Biochemist: The target is an ADF-H domain-containing protein from Nocardia.

Target sequence: MHLSLDSAHGELDDFLADRVPNRYVRLRLRDEHTISPMDDGVAASFDDLLDDLPEAEACWVLVHFGYADSDGDRIIEPVILSWAPPAMRGSAGAQLVLGARDIALRLTEPVPQILLTRRMSHQDVAQFLRSRH

Starting nanobody: EVQLVESGGGLVQPGGSLRLSCTASGMKGEVILMGWYRQAPGNQRELAATIEDSGDTLYADSVKGRFTISRDKNTVYLQMNSLKPEDTAVYYCHLVTLKGGLELNDYWGQGTQVTVSS

Structure prediction before any mutation:
């Protein structure tokens, strides 16, 4: 553990309890030691959620990602998206990567962690998740 | 299979020094971060130091000025100076990879004991 999630426990608990497609929590680094919520809700679409990513600020998005697997079965799966906007090109900062780990440890189940350095579509993420089989 | 081979732990007196090393092999993907965590008895595993592929470093406040992290390719080193009894812990090598430009995965060593005692 490196960063405090004390200000986000309620939002994380609500997220885990409400497993509907596009339910999300957006988190940011408040200071050198603290992760705090930006907002939460249910997005109209995954692509709309990604359109709202900050252009000049790194953040994390937890989302219940809905897709059809390779057999055609409907899956809803929590995912941690670590957003490193193009303005931060070169490397994901250690805080972003380690913060994703601290968030994952707080979530009482294994959750895929995806690094976004550019916008990805719903289909791109779905194809990645299918390939993990 | 990802393998992390740690060395350099041991018993040392207060004020002494140790150097830890860890070599990573078998990765699928780019190594983007290597570092060291530590776990004292009764505590959670906590960050001690990490180094990015860029060379940028991050240290826990409790070790700043005493510990130095460095990296040569897939080997990470932790130079620990001015050791205190509070530094007694199992030290774990930590590796983060980026597979296919998208997926972050992390890996842990088996841990090496560092004991600072008179």
């Amino acid at each position: 553990m490196h960063l405090s999630l004390d200000s986000a426990h309620g939002e994380l608990d609500d997220f885990l309890a409400d497993r509907v497609p596009n339910r999300y929590v957006r988190l940011r680094l408040r200071d050198e030691h603290t992760i705090s919520p930006m907002d939460d809700g249910v997005a109209a679409s995954f692509d709309d959620l990604l359109d709202d990513l900050p252009e000049a600020e790194a953040c994390w998005v937890l989302v219940h990602f809905g897709y059809a697997d390779s057999d055609g079965d409907r899956i809803i799966e929590p995912v941690i998206l670590s957003w490193a906007p193009p303005a931060m090109r070169g490397s994901a900062g250690a805080q972003l990567v380690l913060g994703a780990r601290d968030i994952a440890l707080r979530l009482t189940e294994p959750v895929p962690q995806i690094l976004l350095t550019r916008r990805m579509s719903h289909q791109d993420v779905a194809q990645f998740l299918r390939s993990r089989h | 299979e990802v393998q992390l081979v740690e060395s350099g732990g041991g018993l040392v007196q207060p004020g002494g020094s140790l150097r830890l090393s860890c070599t990573a092999s078998g990765m699928k993907g780019e190594v983007i971060l290597m570092g060291w965590y530590r776990q004292a008895p009764g505590n959670q595993r906590e960050l001690a130091a990490t180094i990015e592929d860029s060379g940028d470093t991050l240290y826990a406040d409790s070790v700043k000025g005493r510990f130095t992290i460095s990296r040569d390719k897939n080997t990470v080193y932790l130079q620990m100076n001015s050791l205190k009894p509070e530094d007694t812990a199992v030290y774990y090598c930590h590796l983060v990879t980026l597979k296919g430009g998208l997926e972050l995965n992390d890996y842990w060593g088996q841990g090496t004991q560092v004991t600072v005692s008179s």

Structural biologist: Every structure and outcome here is a computed prediction, with no assay behind it.

Biochemist: Numbering each chain sequentially, what happens when the nanobody changes serine 54 to asparagine and leucine 104 to histidine?

Structural biologist: The pair is predicted to impair binding severely, and the variant cannot be placed reliably. Ser54 in CDR2 has no lasting contact, but Leu104 in CDR3 hydrogen-bonds backbone to backbone with target Gln113 and rests against target Leu115. Polar histidine may suit that greasy neighbour poorly, though neither change is isolated.

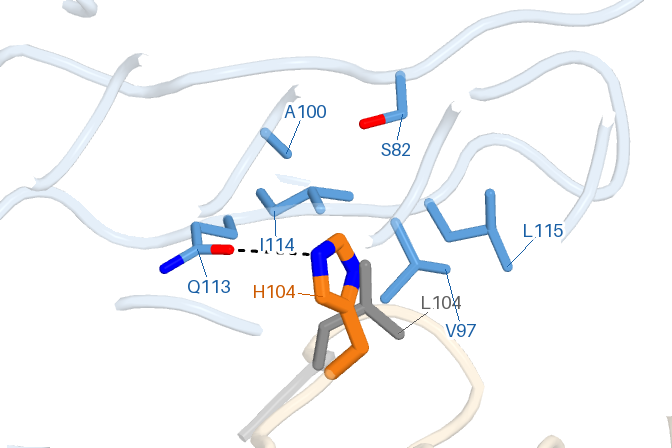
Leucine 104 to histidine near target Gln113 and Leu115, with the old side chain gray, the new orange and target residues blue. Throughout, dashed lines are the polar contacts of just the one model drawn; the discussion ignores those that don't recur across predictions.

Biochemist: What about leucine 102 to lysine with leucine 104 to alanine?

Structural biologist: That comes out far behind in the prediction, with no dependable pose. Leu102, also in CDR3, pairs its backbone with target Leu115 and lies against target Met120 and Phe128. Adding charge there while shortening residue 104 probably weakens the hydrophobic fit along the target's strand.

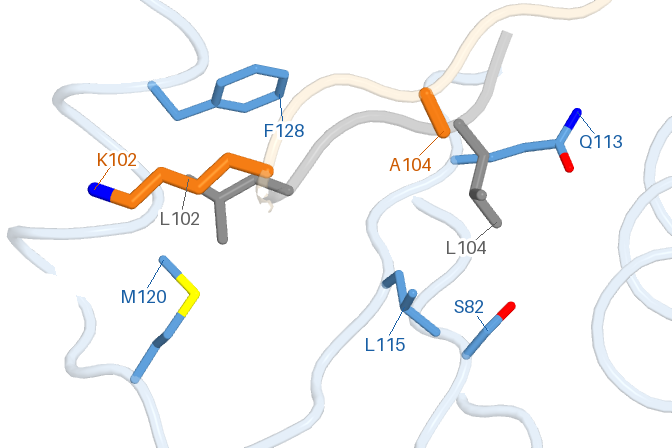
Leucine 102 to lysine and leucine 104 to alanine, overlaid on the earlier pose near target Leu115 and Phe128.

Biochemist: Valine 96 to isoleucine, with aspartate 106 to valine?

Structural biologist: These CDR3 changes are expected to reduce affinity sharply, and the placement becomes uncertain. In the starting design, Val96 touches Val97 on a target helix, and Asp106 forms a salt bridge with target Arg101. Valine cannot make that bridge, and isoleucine may add crowding.

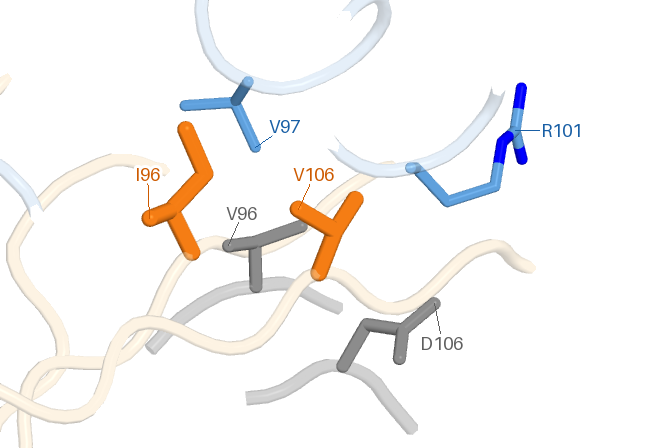
Valine 96 to isoleucine and aspartate 106 to valine, with target Val97 and Arg101.

Biochemist: And leucine 33 to valine alone?

Structural biologist: It falls far behind in the prediction, without a trustworthy pose. Leu33 in CDR1 sits against the target helix at Ala94, Val97 and Leu98. Valine is also hydrophobic but shorter, so reach and shape seem to matter.

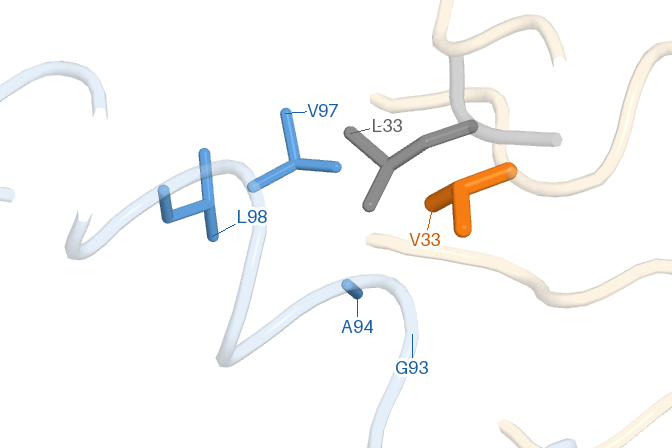
Leucine 33 to valine, with target Ala94, Val97 and Leu98.

Biochemist: How about leucine 33 to methionine with glutamate 52 to aspartate?

Structural biologist: Together they are predicted to impair binding. Met33 keeps leucine's contacts. Glu52 in CDR2 lies against target Gly93 and Ala94 and hydrogen-bonds to the latter's backbone, whereas the shorter Asp52 only grazes target Gly90. That suggests position 52 is responsible, without proving it.

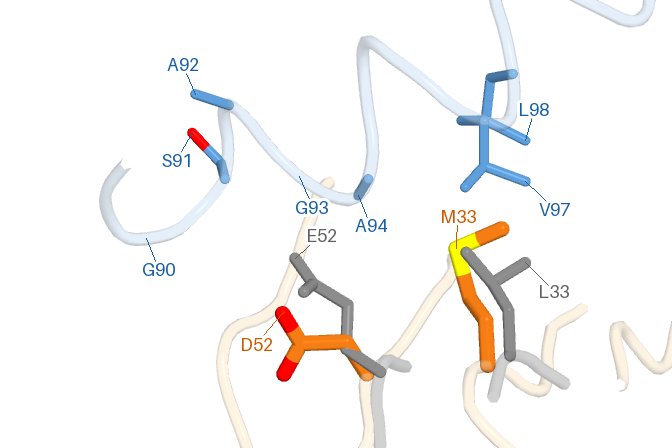
Leucine 33 to methionine and glutamate 52 to aspartate, near target Gly90, Ala94 and Leu98.

Biochemist: Histidine 94 to arginine, with leucine 102 to glutamate?

Structural biologist: The prediction comes out about level, so the starting design remains the current lead. The pose differs, however. Glu102 leaves leucine's hydrophobic patch to touch target Pro86 and make a backbone hydrogen bond to target Arg89. The nanobody's residue 94, in CDR3, goes from brushing target Leu98 and Arg101 to brushing Gln113. This tie therefore doesn't show that the original patch accepts charge.

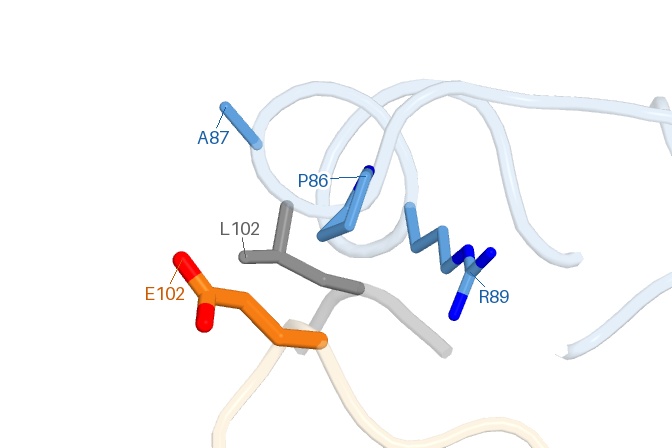
Leucine 102 to glutamate near target Pro86 and Arg89, with the old binder overlaid on the new pose.

Biochemist: What does glutamate 52 to glutamine do?

Structural biologist: It is expected to reduce affinity greatly, and no reliable pose emerges. Glutamine keeps the length but is neutral, and its amide may not reproduce glutamate's hydrogen bond to target Ala94. Removing the charge is apparently no benefit in itself.

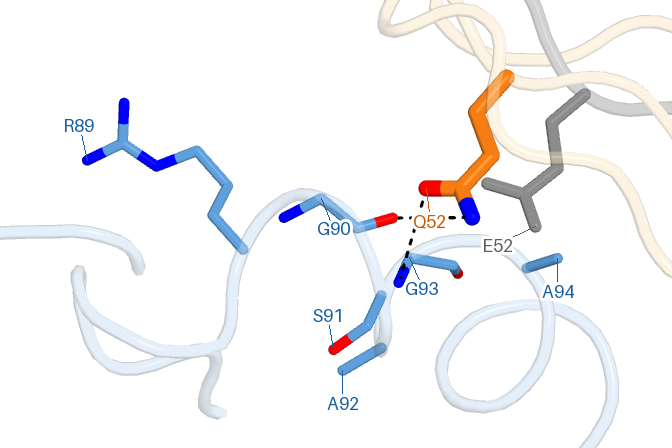
Glutamate 52 to glutamine, with target Gly93 and Ala94.

Biochemist: Valine 96 to isoleucine, now with glutamate 103 to tyrosine?

Structural biologist: This variant comes out far behind, its modelled position uncertain. Glu103 in CDR3 contacts target Phe128 and forms a salt bridge with target Arg132. Tyrosine cannot replace that charge pairing, but Ile96 could share the blame.

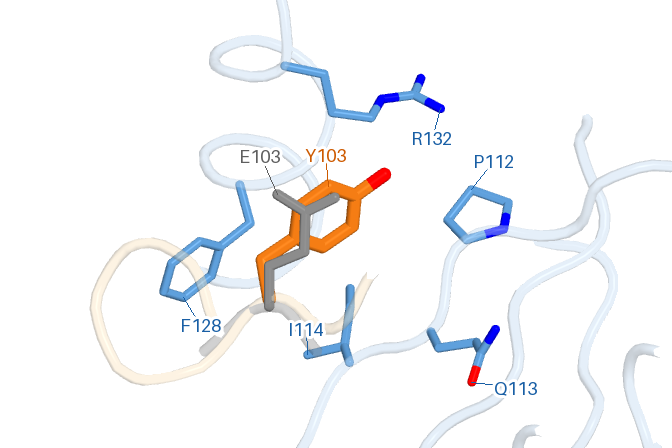
Glutamate 103 to tyrosine, with target Phe128 and Arg132.

Biochemist: Glycine 101 to threonine?

Structural biologist: That is predicted to impair binding badly, leaving no credible pose. Gly101 only skims target Leu115, so contacts don't explain it. Perhaps CDR3 needs a backbone shape that glycine adopts easily and branched threonine resists.

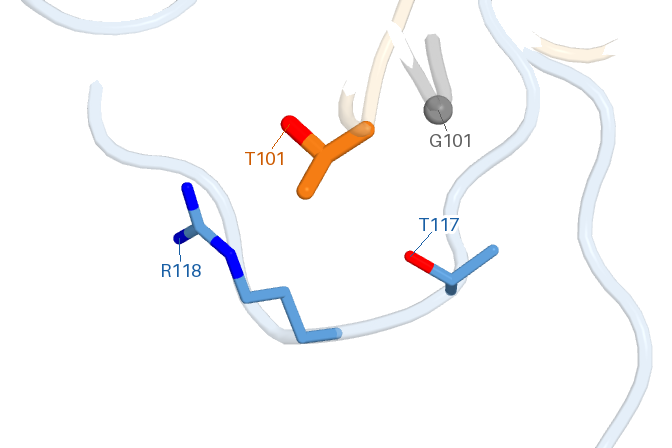
Glycine 101 to threonine, near target Thr117 and Arg118.

Biochemist: Leucine 58 to glycine with leucine 102 to methionine?

Structural biologist: Those are expected to reduce affinity. Met102 retains leucine's contacts and adds target Ile114, but Gly58 in CDR2 loses the contact with target His2. The pose shifts: nanobody Tyr37 reaches target Leu98 and Glu52 moves toward target Gly90 and Ser91, while nanobody Leu33 and Leu47 lose target Val97 and Leu98, respectively. Leu58 may help steady the binder on the helix.

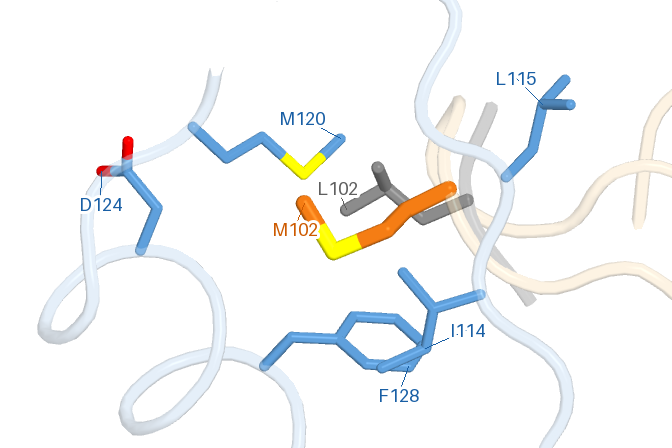
Leucine 102 to methionine, with target Ile114, Met120 and Phe128.

Biochemist: Valine 96 to isoleucine with leucine 104 to methionine?

Structural biologist: The pair comes out behind in the prediction, and its placement is doubtful. Both changes stay hydrophobic, so the fit against target Val97 or Leu115 may depend on exact shape. I can't separate them.

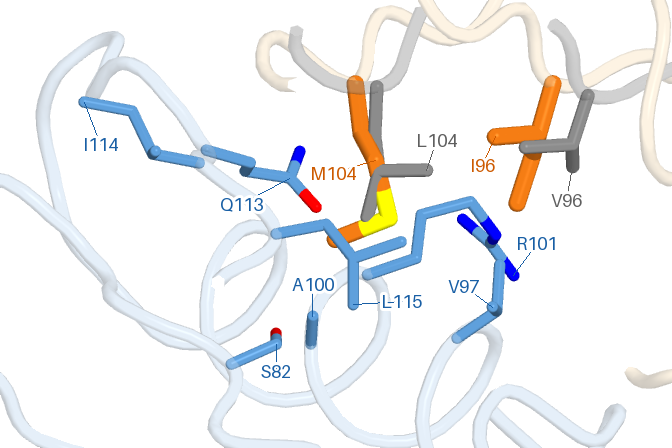
Valine 96 to isoleucine and leucine 104 to methionine, near target Val97 and Leu115.

Biochemist: Leucine 102 to valine with leucine 104 to glutamate?

Structural biologist: A large drop in affinity is expected, with no settled pose. Valine may fall short of target Met120 and Phe128, while glutamate would put charge beside target Leu115.

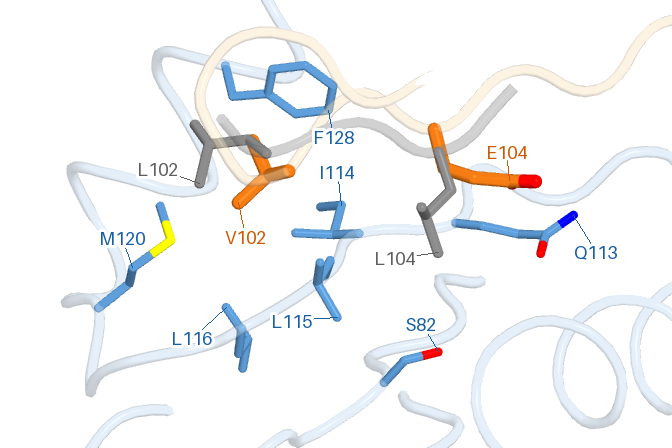
Leucine 102 to valine and leucine 104 to glutamate, overlaid on the earlier pose near target Leu115 and Phe128.

Biochemist: And leucine 58 to tryptophan?

Structural biologist: Binding is predicted to be heavily impaired, and the nanobody has no clear placement. The large rings may not fit where leucine meets target His2.

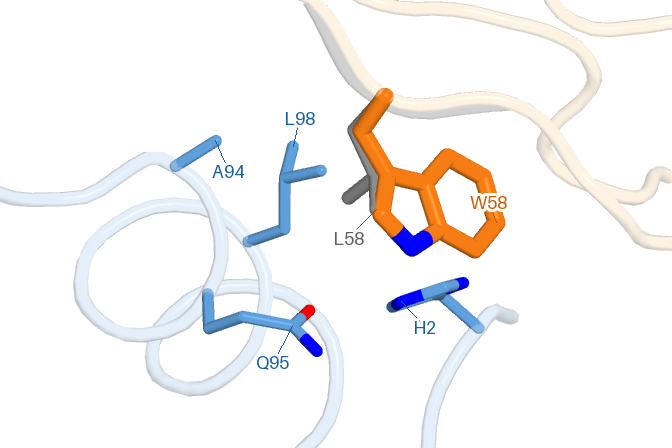
Leucine 58 to tryptophan, overlaid on the earlier pose near target His2 and Gln95.

Biochemist: Leucine 33 to alanine with serine 54 to isoleucine?

Structural biologist: This lands far behind in the prediction, lacking a reliable pose. Alanine would give up most of leucine's contact with the target helix, echoing the valine result. Ser54 has no steady contact to lose, though isoleucine could still interfere.

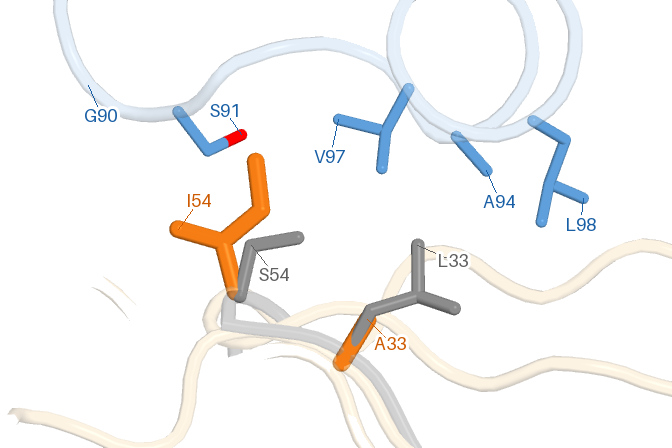
Leucine 33 to alanine and serine 54 to isoleucine, overlaid on the earlier pose near target Ala94 and Leu98.

Biochemist: Glutamate 52 to methionine?

Structural biologist: It is predicted to improve binding greatly and becomes the current lead. Met52 still lies against target Gly93 and Ala94, though the hydrogen bond is gone. Those small residues offer a fairly nonpolar surface, which methionine can probably cover without the cost of stripping water from a polar group. Aspartate and glutamine would still pay that cost, perhaps without glutamate's compensating bond.

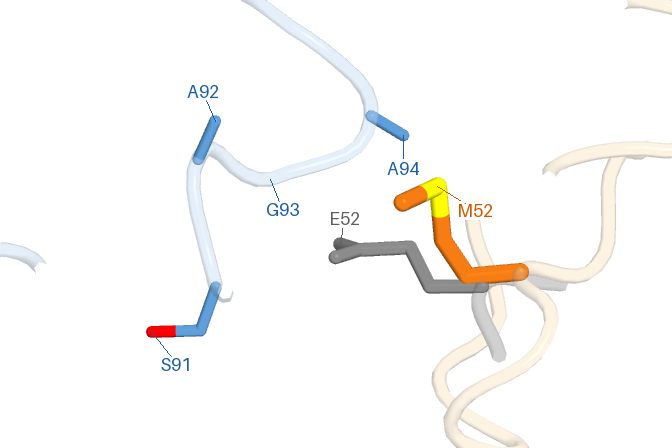
Glutamate 52 to methionine, with target Gly93 and Ala94.

Biochemist: On that lead, glutamate 30 to proline with lysine 99 to tyrosine?

Structural biologist: The variant comes out ahead in the prediction, and both changes carry forward. Position 30 in CDR1 has no steady contact before or after. In CDR3, Tyr99 just reaches target Phe128, where lysine had no stable partner. Aromatic contact or a stiffer CDR1 might help, but the contacts explain little.

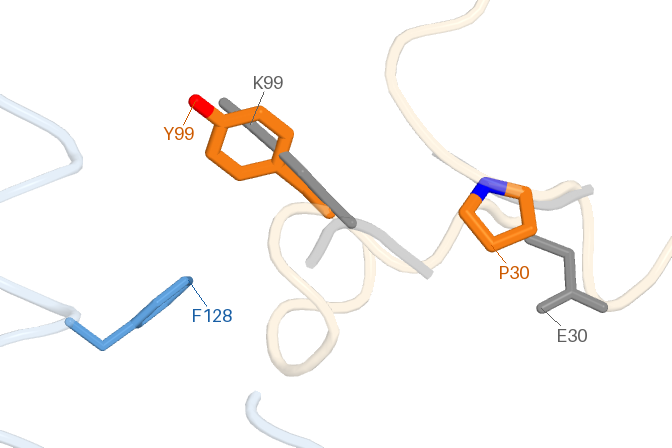
Glutamate 30 to proline and lysine 99 to tyrosine, with target Phe128.

Biochemist: Then glycine 29 to phenylalanine with aspartate 106 to glutamate?

Structural biologist: These are expected to enhance affinity, giving a new current lead. Position 29 in CDR1 still has no lasting target contact. Glu106 keeps the salt bridge to target Arg101, and nanobody Leu104 gains side-chain contact with target Gln113. The longer acid may let CDR3 settle better, though Phe29 could contribute indirectly.

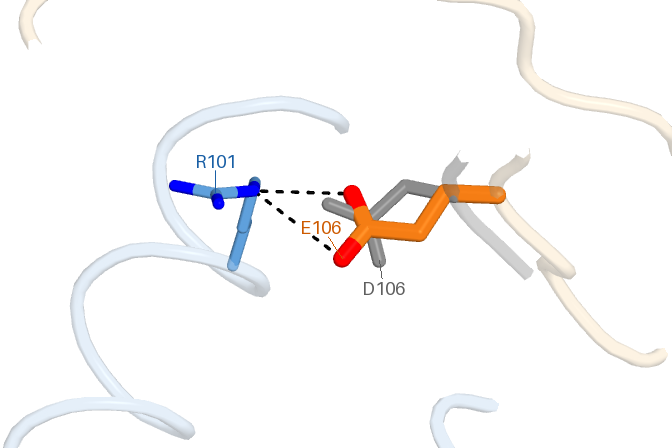
Glycine 29 to phenylalanine and aspartate 106 to glutamate, with target Arg101.

Biochemist: What about leucine 33 to phenylalanine?

Structural biologist: That is predicted to impair binding drastically, with no believable pose, so the current lead stays. Leu33 rests on target Val97 and Leu98, where a rigid ring is probably too bulky. With the smaller replacements also behind, the size range looks narrow.

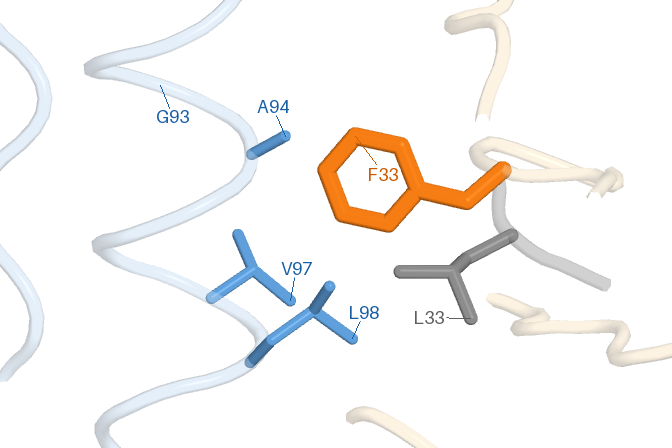
Leucine 33 to phenylalanine, with target Val97 and Leu98.

Biochemist: Which design is best overall?

Structural biologist: The one carrying Phe29, Pro30, Met52, Tyr99 and Glu106. It comes out far ahead of the start, with a confidently predicted interface.

Final nanobody: EVQLVESGGGLVQPGGSLRLSCTASGMKFPVILMGWYRQAPGNQRELAATIMDSGDTLYADSVKGRFTISRDKNTVYLQMNSLKPEDTAVYYCHLVTLYGGLELNEYWGQGTQVTVSS

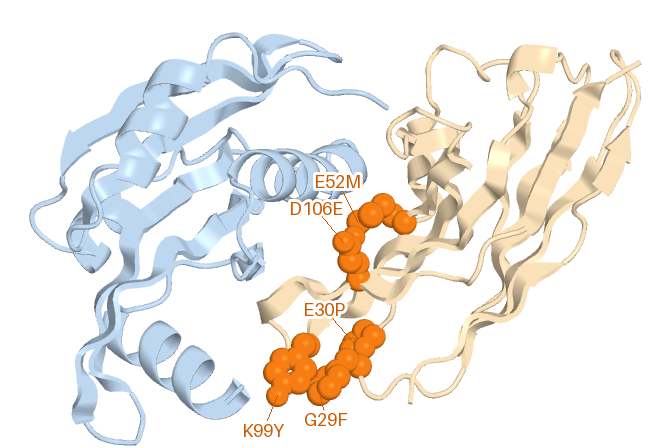
The final complex, with the target pale blue, the binder pale orange and side chains that differ from the start as orange spheres.

Biochemist: So what does this target want from a binder?

Structural biologist: The predictions favor hydrophobic cover for the target helix from Gly93 to Leu98, supplied by nanobody Leu33, Leu47, Met52, Leu58 and Val96. Methionine at 52 is the clearest single gain. They also favor Leu102 and Leu104, whose backbones pair with the target strand at Leu115 and Gln113 while their side chains cover nonpolar surface. Acids at nanobody positions 103 and 106 meet target Arg132 and Arg101, with Tyr99 against target Phe128 and framework Tyr37 and Trp108 against that same Arg101.

They disfavor shrinking or enlarging Leu33, tryptophan at 58, glutamine at 52 and threonine in place of Gly101. Less certainly, since those changes come in pairs, they argue against isoleucine at 96, replacing either CDR3 leucine at 102 or 104, and removing the acids that meet the target's arginines.